Variants of an antibody Fv against COP9 signalosome subunit 3

The starting design is an antibody Fv set against a largely helical surface of COP9 signalosome complex subunit 3 (csn3) from Dictyostelium discoideum. All structures and effects on binding here are computed, not measured.

Target: AFKKYKKAIEAFKFVITAPASALSAITVEAYKKYLIVYLIQFGSVQHFPKCTPAVVQRNIKSHCKPYTEFVQSFSNGNINDIMNKASSGAEFFQKDSNWGLVKLSIKSTYRRNIKKLTQTFMTLSINDIAEKVSLPKAKAEQFVLKMIEEGEIFATINQKDGMVTFDECFE

Starting design: VH: EVQLVQSGAEVKKPGESLKISCKGSGYSFTDAWLGWVRQMPGKGLDWIGIIYPGDSDTIYSPSFQGQVTMSVDKSITTAYLQWNSLKASDTAMYYCARLDFFRYGYFDYWGQGTLVTVSS VL: DIQMTQSPSSLSASVGDRVTITCRASQGISSFLAWYQQKPEKAPKSLIYAASSLQSGVPSRFSGSGSGTDFTLTISSLQPEDFATYYCQQYNSYPETFGQGTKLEIK

Computed backbone of the complex, before any changes:
């Protein structure tokens, strides 16, 4: 698992959990980034850090609605719903300069879904992988090649028939 | 609002060079693939290729590989399609178009087109 | 390369008619098919993606269906503004390819 974002998450938690009598703009900004970065790092949703002030919990949803709806869509695991929530919120994410993080969370989801396939199957064609993760064949191949190059998965692609054989992961 | 604004019509002779442009606005230019599509007079649509402005990664149709060059200048959010030596058969309307961010492959916004006429 | 064959190449129809245009791929493309509308002297406009998903702002009289190799665009009640040329496009494999087009004319 990536540990790249753990320091950032702790910094956002510090801002979100600071004692407060009212919701501040800095807290709203930190919470937006927290939701997405947590999702990138862990592949799951954590709505509030421990010790989040009650005033923050009560008031923050109205300021972060596209973000909370987006990350909540991951609880159901339906990639099409995730894409729809990203699209409907795109204007807000772009205005906040968080669109790059949103796209990275989506890419991370495709990578996680492909990685789950390597744990379930010994071999799959590129076409099978593409269908199972809801990507065009050409794009699924690009993801698989990139993941092999980066050492995220261990696999061999037979270019004649497009079969991908998953090697055992080293423990 | 997403807009793709292309350069004006061109009239050229065979053997001349040409560079046409497509300026994107209303979205993050470096975060979406941009494609080029040719339409010869009275004919259908031909996929030329796509370029990713963030890193200049390109994918060309085999029919166009070596015939044209796609490039970008991300400082002015502009993509280019370039010929070193035009042929009469290059006479066509040329569109730039943005690929959908999320599903990677179909064109969700199109430029107005640039008519290129190459006459001997 | 995947070839996309549209049928018919052209047709004439009246306002109010139900119109069906088909598109066949030379090999399986799952559901990675888009439909475009192009009016004379204008750029194409996206209508449908993923074989059946309607693009934002497109009237509900347009619908798409199919998967694998056989796909259909249907206009349930033709309007005057629907007279145009229609193209399918596969985006499953590179190079992406278009059908040759179907010209829809007023009768």

Numbering is sequential along each chain. Binder residues carry VH or VL, and unprefixed residues belong to the target.

CDR-H3 supplies the hydrophobic centre of the interface. VH F101 lies against W99, VH F102 nestles among M83, A86, W99 and I106, VH R103 leans on M83, and VH Y104 meets Y110, L135 and K139. Alongside, VL F32 covers the S134 to P136 loop, VL Y91 touches P136, VL N92 hydrogen-bonds to the backbone of K137 and A138, and VL Y94 rests on A138. This design is the first incumbent, the best so far, on which variants are built and against which they are judged.

The predicted effect of VH I59H on binding is neutral. The CDR-H2 isoleucine only grazes Q142, whereas histidine hydrogen-bonds to it, and VH D55 gains a salt bridge to K146. These polar links bring no net benefit, so isoleucine stays.

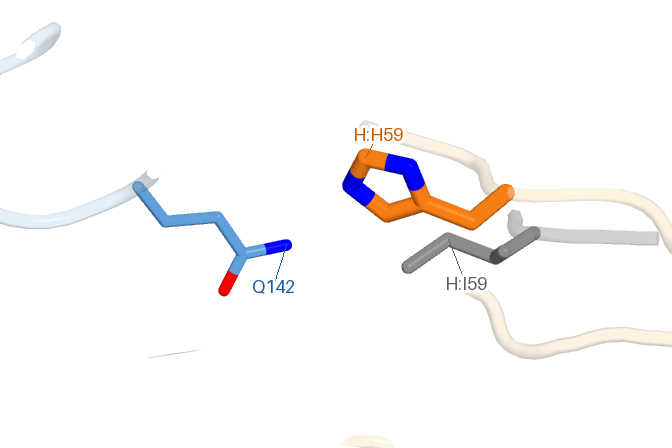
VH I59H beside Q142, with the old side chain gray, the new one orange and target residues blue. Each close-up shows one of several predicted models, with close polar atoms joined by dashes; the text goes by what most predictions agree on, which may be fewer bonds.

With VH I59M, the binder is predicted to bind far less avidly. The complex can no longer be placed reliably, and isoleucine's marginal contact with Q142 does not explain so large a loss. The mutation is dropped.

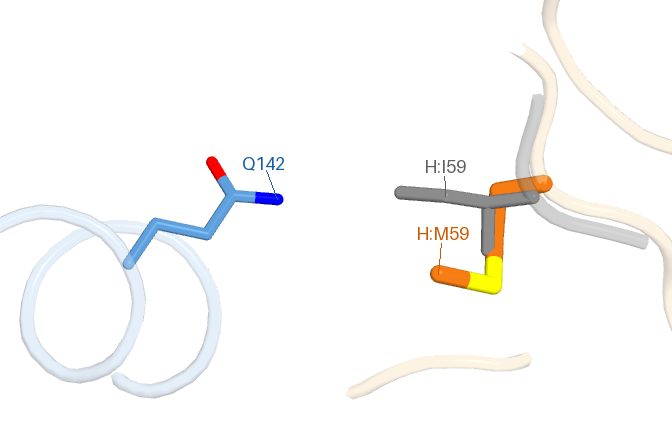
VH I59M beside target Q142.

For the VH F102H variant, predicted binding deteriorates sharply, and the incumbent stands. There is no trustworthy structure to inspect, but a smaller, polar ring is presumably a poor replacement for phenylalanine among M83, A86, W99 and I106.

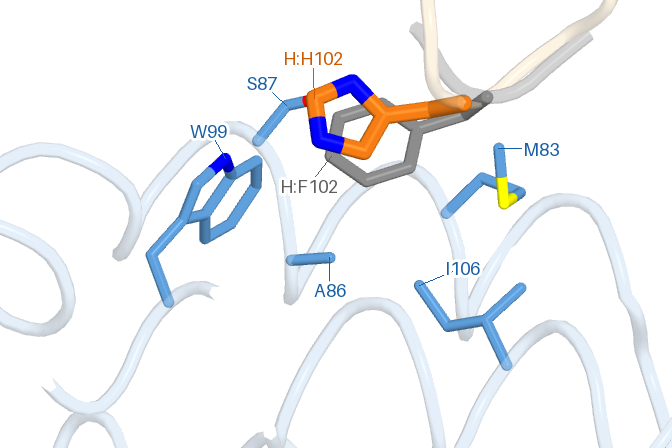
VH F102H with target M83, A86, S87, W99 and I106.

The VH I59Y form is expected to grip the target slightly more tightly, and it becomes the incumbent. Where isoleucine hardly reaches Q142, tyrosine both hydrogen-bonds to it and lies against it. The VH F102 backbone also gains a bond to Y110. Since histidine bonds to Q142 without benefit, the added packing may be what matters.

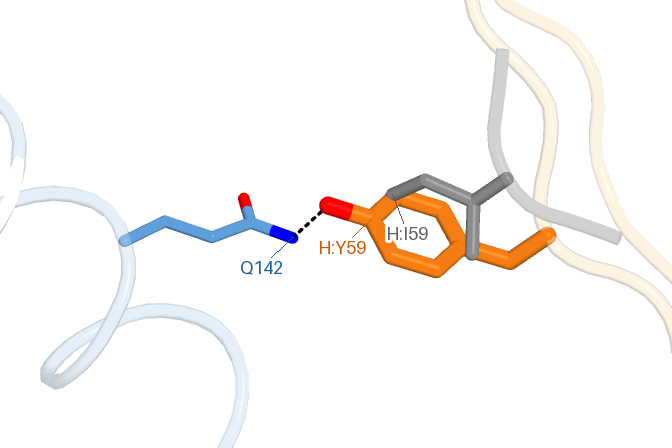
VH I59Y beside target Q142.

Once VH R103K + VL S30R is introduced, the binder is predicted to bind as before. The VL serine scarcely reaches E131, while arginine lies along A130 and E131 and bonds to the backbone of A130 and L135. The new VH lysine, however, gives up M83 and only brushes S87, and VH F102 loses M83, I106 and its bond to Y110. Gains at the rim may cancel losses at the centre. Neither mutation is kept.

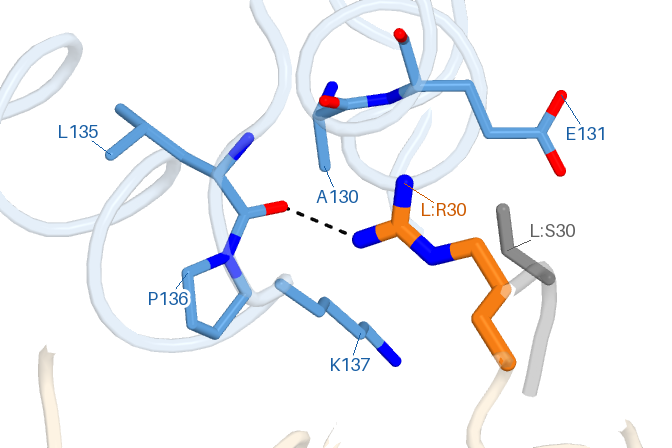
VL S30R with target A130, E131, L135, P136 and K137.

Judged against the incumbent, the computed effect of VH F102M is neutral. Methionine keeps the contacts with M83, W99 and I106 but not those with A86 and K103, while VH R103 gains hydrogen bonds to S87 and the M83 backbone. Taken with the histidine result, this suggests the patch needs hydrophobic bulk more than a ring. Phenylalanine stays.

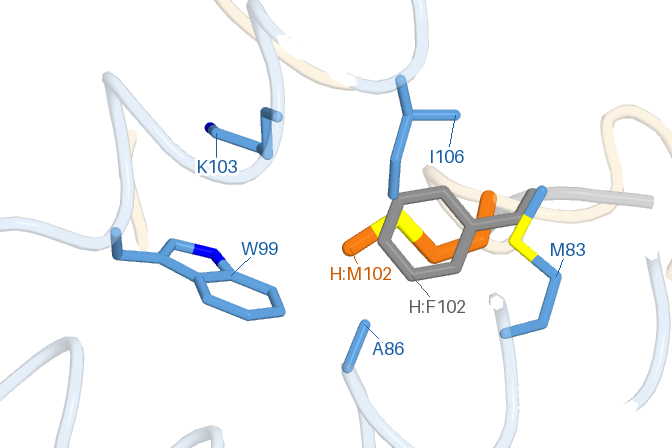
VH F102M with target M83, A86, W99, K103 and I106.

With VH R103D + VL F32Y, the binder is expected to bind far more avidly, and both mutations carry forward. The VH arginine's contact with M83 gives way to an aspartate that forms a salt bridge with target K103 and a backbone hydrogen bond to K139. The VL tyrosine loses phenylalanine's contact with S134, but still covers L135 and P136 and adds a bond to the L135 backbone. Nearby, VH Y104 gains a bond to Y110, while VH F102 lets go of W99 and Y110. An acid plausibly suits this lysine-rich surface better than arginine does, though neither mutation is tested alone and the credit cannot be divided.

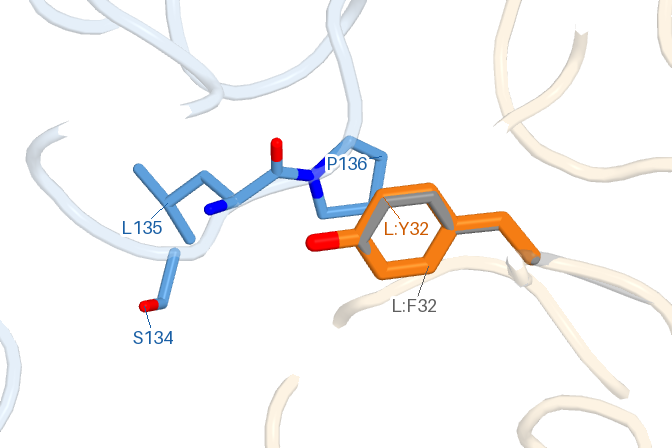
VL F32Y with target S134, L135 and P136, the old binder superposed on the new pose.

For the VH A32F variant, modelled binding persists essentially unchanged. The CDR-H1 alanine makes only glancing contact with K103, whereas phenylalanine reaches Q94 and W99. Filling this space is apparently not enough, and alanine remains.

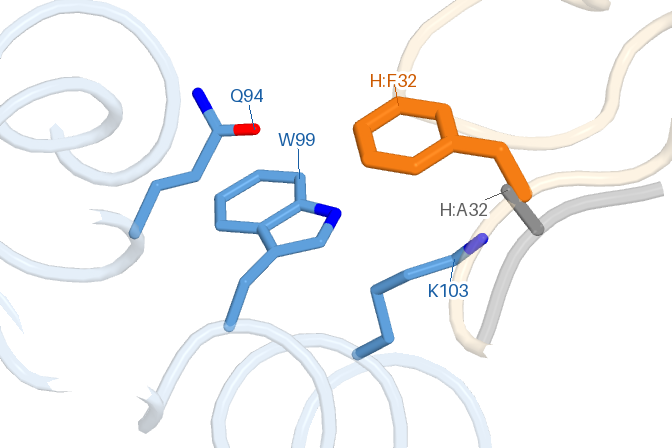
VH A32F with target Q94, W99 and K103.

The VL Y94M form is predicted to grip about as tightly as the incumbent. Tyrosine touches A138 and Q142 and hydrogen-bonds to K139 and Q142, while methionine keeps only A138. Those bonds may be dispensable, or offset by new contacts such as VH R98 against W99. Tyrosine is retained.

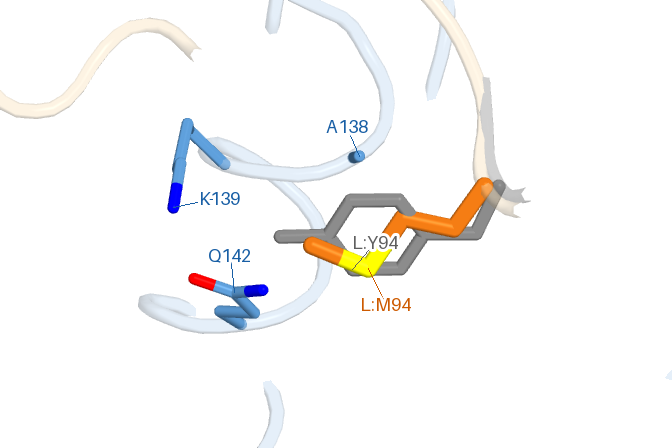
VL Y94M with target A138, K139 and Q142.

Once VH A32W is in place, the binder is expected to bind as before. Unlike alanine, the indole reaches W99, and VH D57 gains a salt bridge to K146, but VL Y94 loses its bond to K139. Added bulk again brings no net gain, so the incumbent stands.

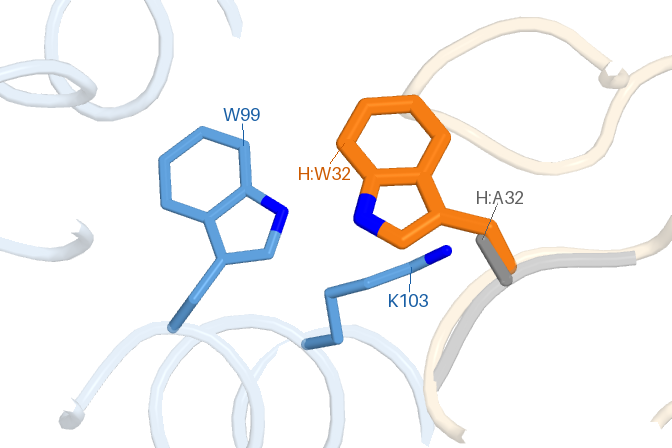
VH A32W with target W99 and K103.

The predicted effect of VH A32Y is an improvement, making it the incumbent. In place of alanine's faint contact with K103, tyrosine lies against W99 and hydrogen-bonds to it, and VH Y104 gains a bond to the S134 backbone. All three aromatics reach W99, and all come with a bond from VH D31 to the G100 backbone, so tyrosine's hydroxyl is a likely source of the difference.

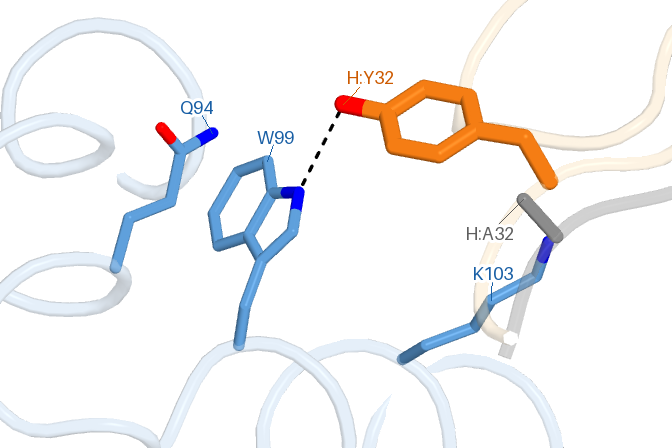
VH A32Y with target Q94, W99 and K103.

With VL Y91W, the modelled binder may well bind just as before. Tryptophan sits more fully on P136, which tyrosine by now only skims, but VH D103 loses its bond to K139 and VH Y104 its bonds to Y110 and S134. The larger ring seems to trade CDR-H3 hydrogen bonds for local packing, and it is not kept.

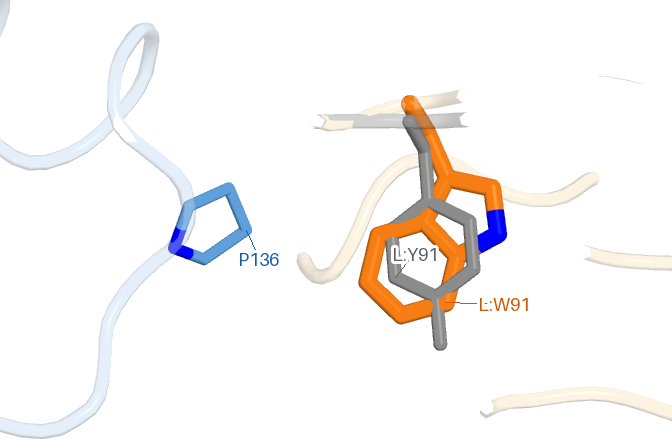
VL Y91W beside target P136.

For the VL Y32M variant, predicted binding holds roughly steady, leaving the incumbent in place. Methionine cannot make tyrosine's bond to the L135 backbone, yet it still covers L135 and P136, and VL Y91 closes onto P136. Covering this loop may matter more than bonding to it.

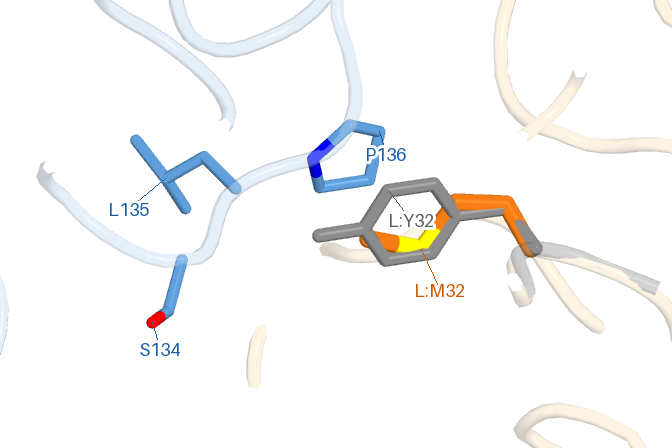
VL Y32M with target S134, L135 and P136.

The VH F101W form is predicted to grip less tightly and is set aside. Phenylalanine fits against W99, V102 and K103. Tryptophan leaves V102 and spreads onto M83, A86 and I106, the patch used by VH F102. That neighbour loses A86 and picks up K107 and Y110, and VH Y104 loses its bond to Y110. The indole probably crowds a loop that already fits well.

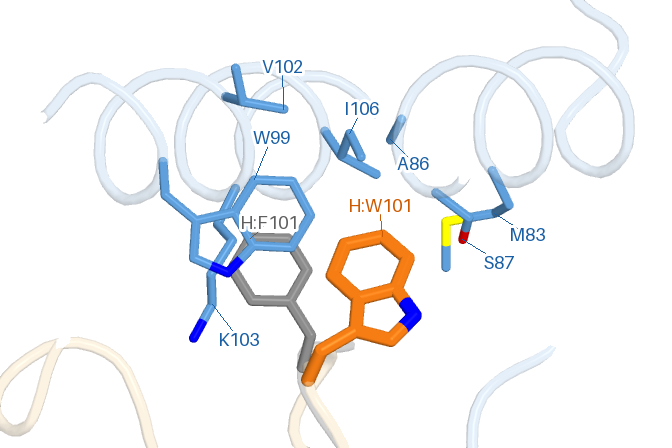
VH F101W with target M83, A86, W99, V102, K103 and I106.

The best design overall is VH A32Y + VH I59Y + VH R103D + VL F32Y. It is predicted to bind far better than the start, with a confidently modelled interface.

Final design: VH: EVQLVQSGAEVKKPGESLKISCKGSGYSFTDYWLGWVRQMPGKGLDWIGIIYPGDSDTYYSPSFQGQVTMSVDKSITTAYLQWNSLKASDTAMYYCARLDFFDYGYFDYWGQGTLVTVSS VL: DIQMTQSPSSLSASVGDRVTITCRASQGISSYLAWYQQKPEKAPKSLIYAASSLQSGVPSRFSGSGSGTDFTLTISSLQPEDFATYYCQQYNSYPETFGQGTKLEIK

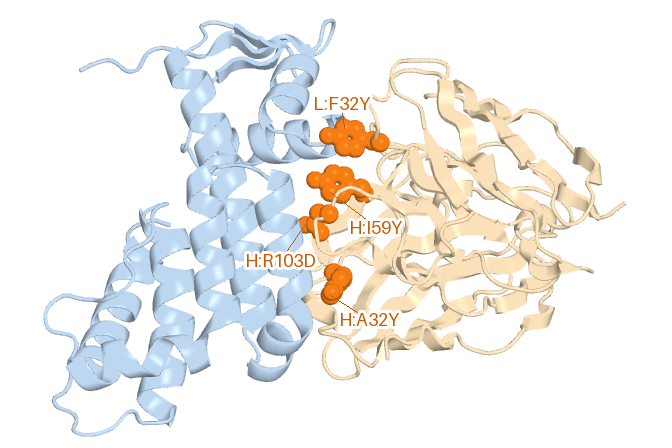
The final complex, with the target pale blue, the binder pale orange and side chains that differ from the start as orange spheres.

Against this target, the predictions favor a hydrophobic centre of the right size: phenylalanine at VH 101 against W99 and V102, and phenylalanine or methionine at VH 102 against M83 and I106. They favor aspartate at VH 103, facing target K103, together with tyrosine at VL 32 over L135 and P136, where methionine serves about as well. Tyrosine is also preferred at VH 32 beside W99 and, slightly, at VH 59 beside Q142, although only the latter's packing survives in the final model. VH Y104 and VL N92 hold the stretch from S134 to A138, but neither is varied.

The changes to avoid are histidine at VH 102, tryptophan at VH 101 and methionine at VH 59. Extra bulk or an extra hydrogen bond at the rim often leaves predicted binding unchanged, so each new contact should be weighed against what CDR-H3 gives up.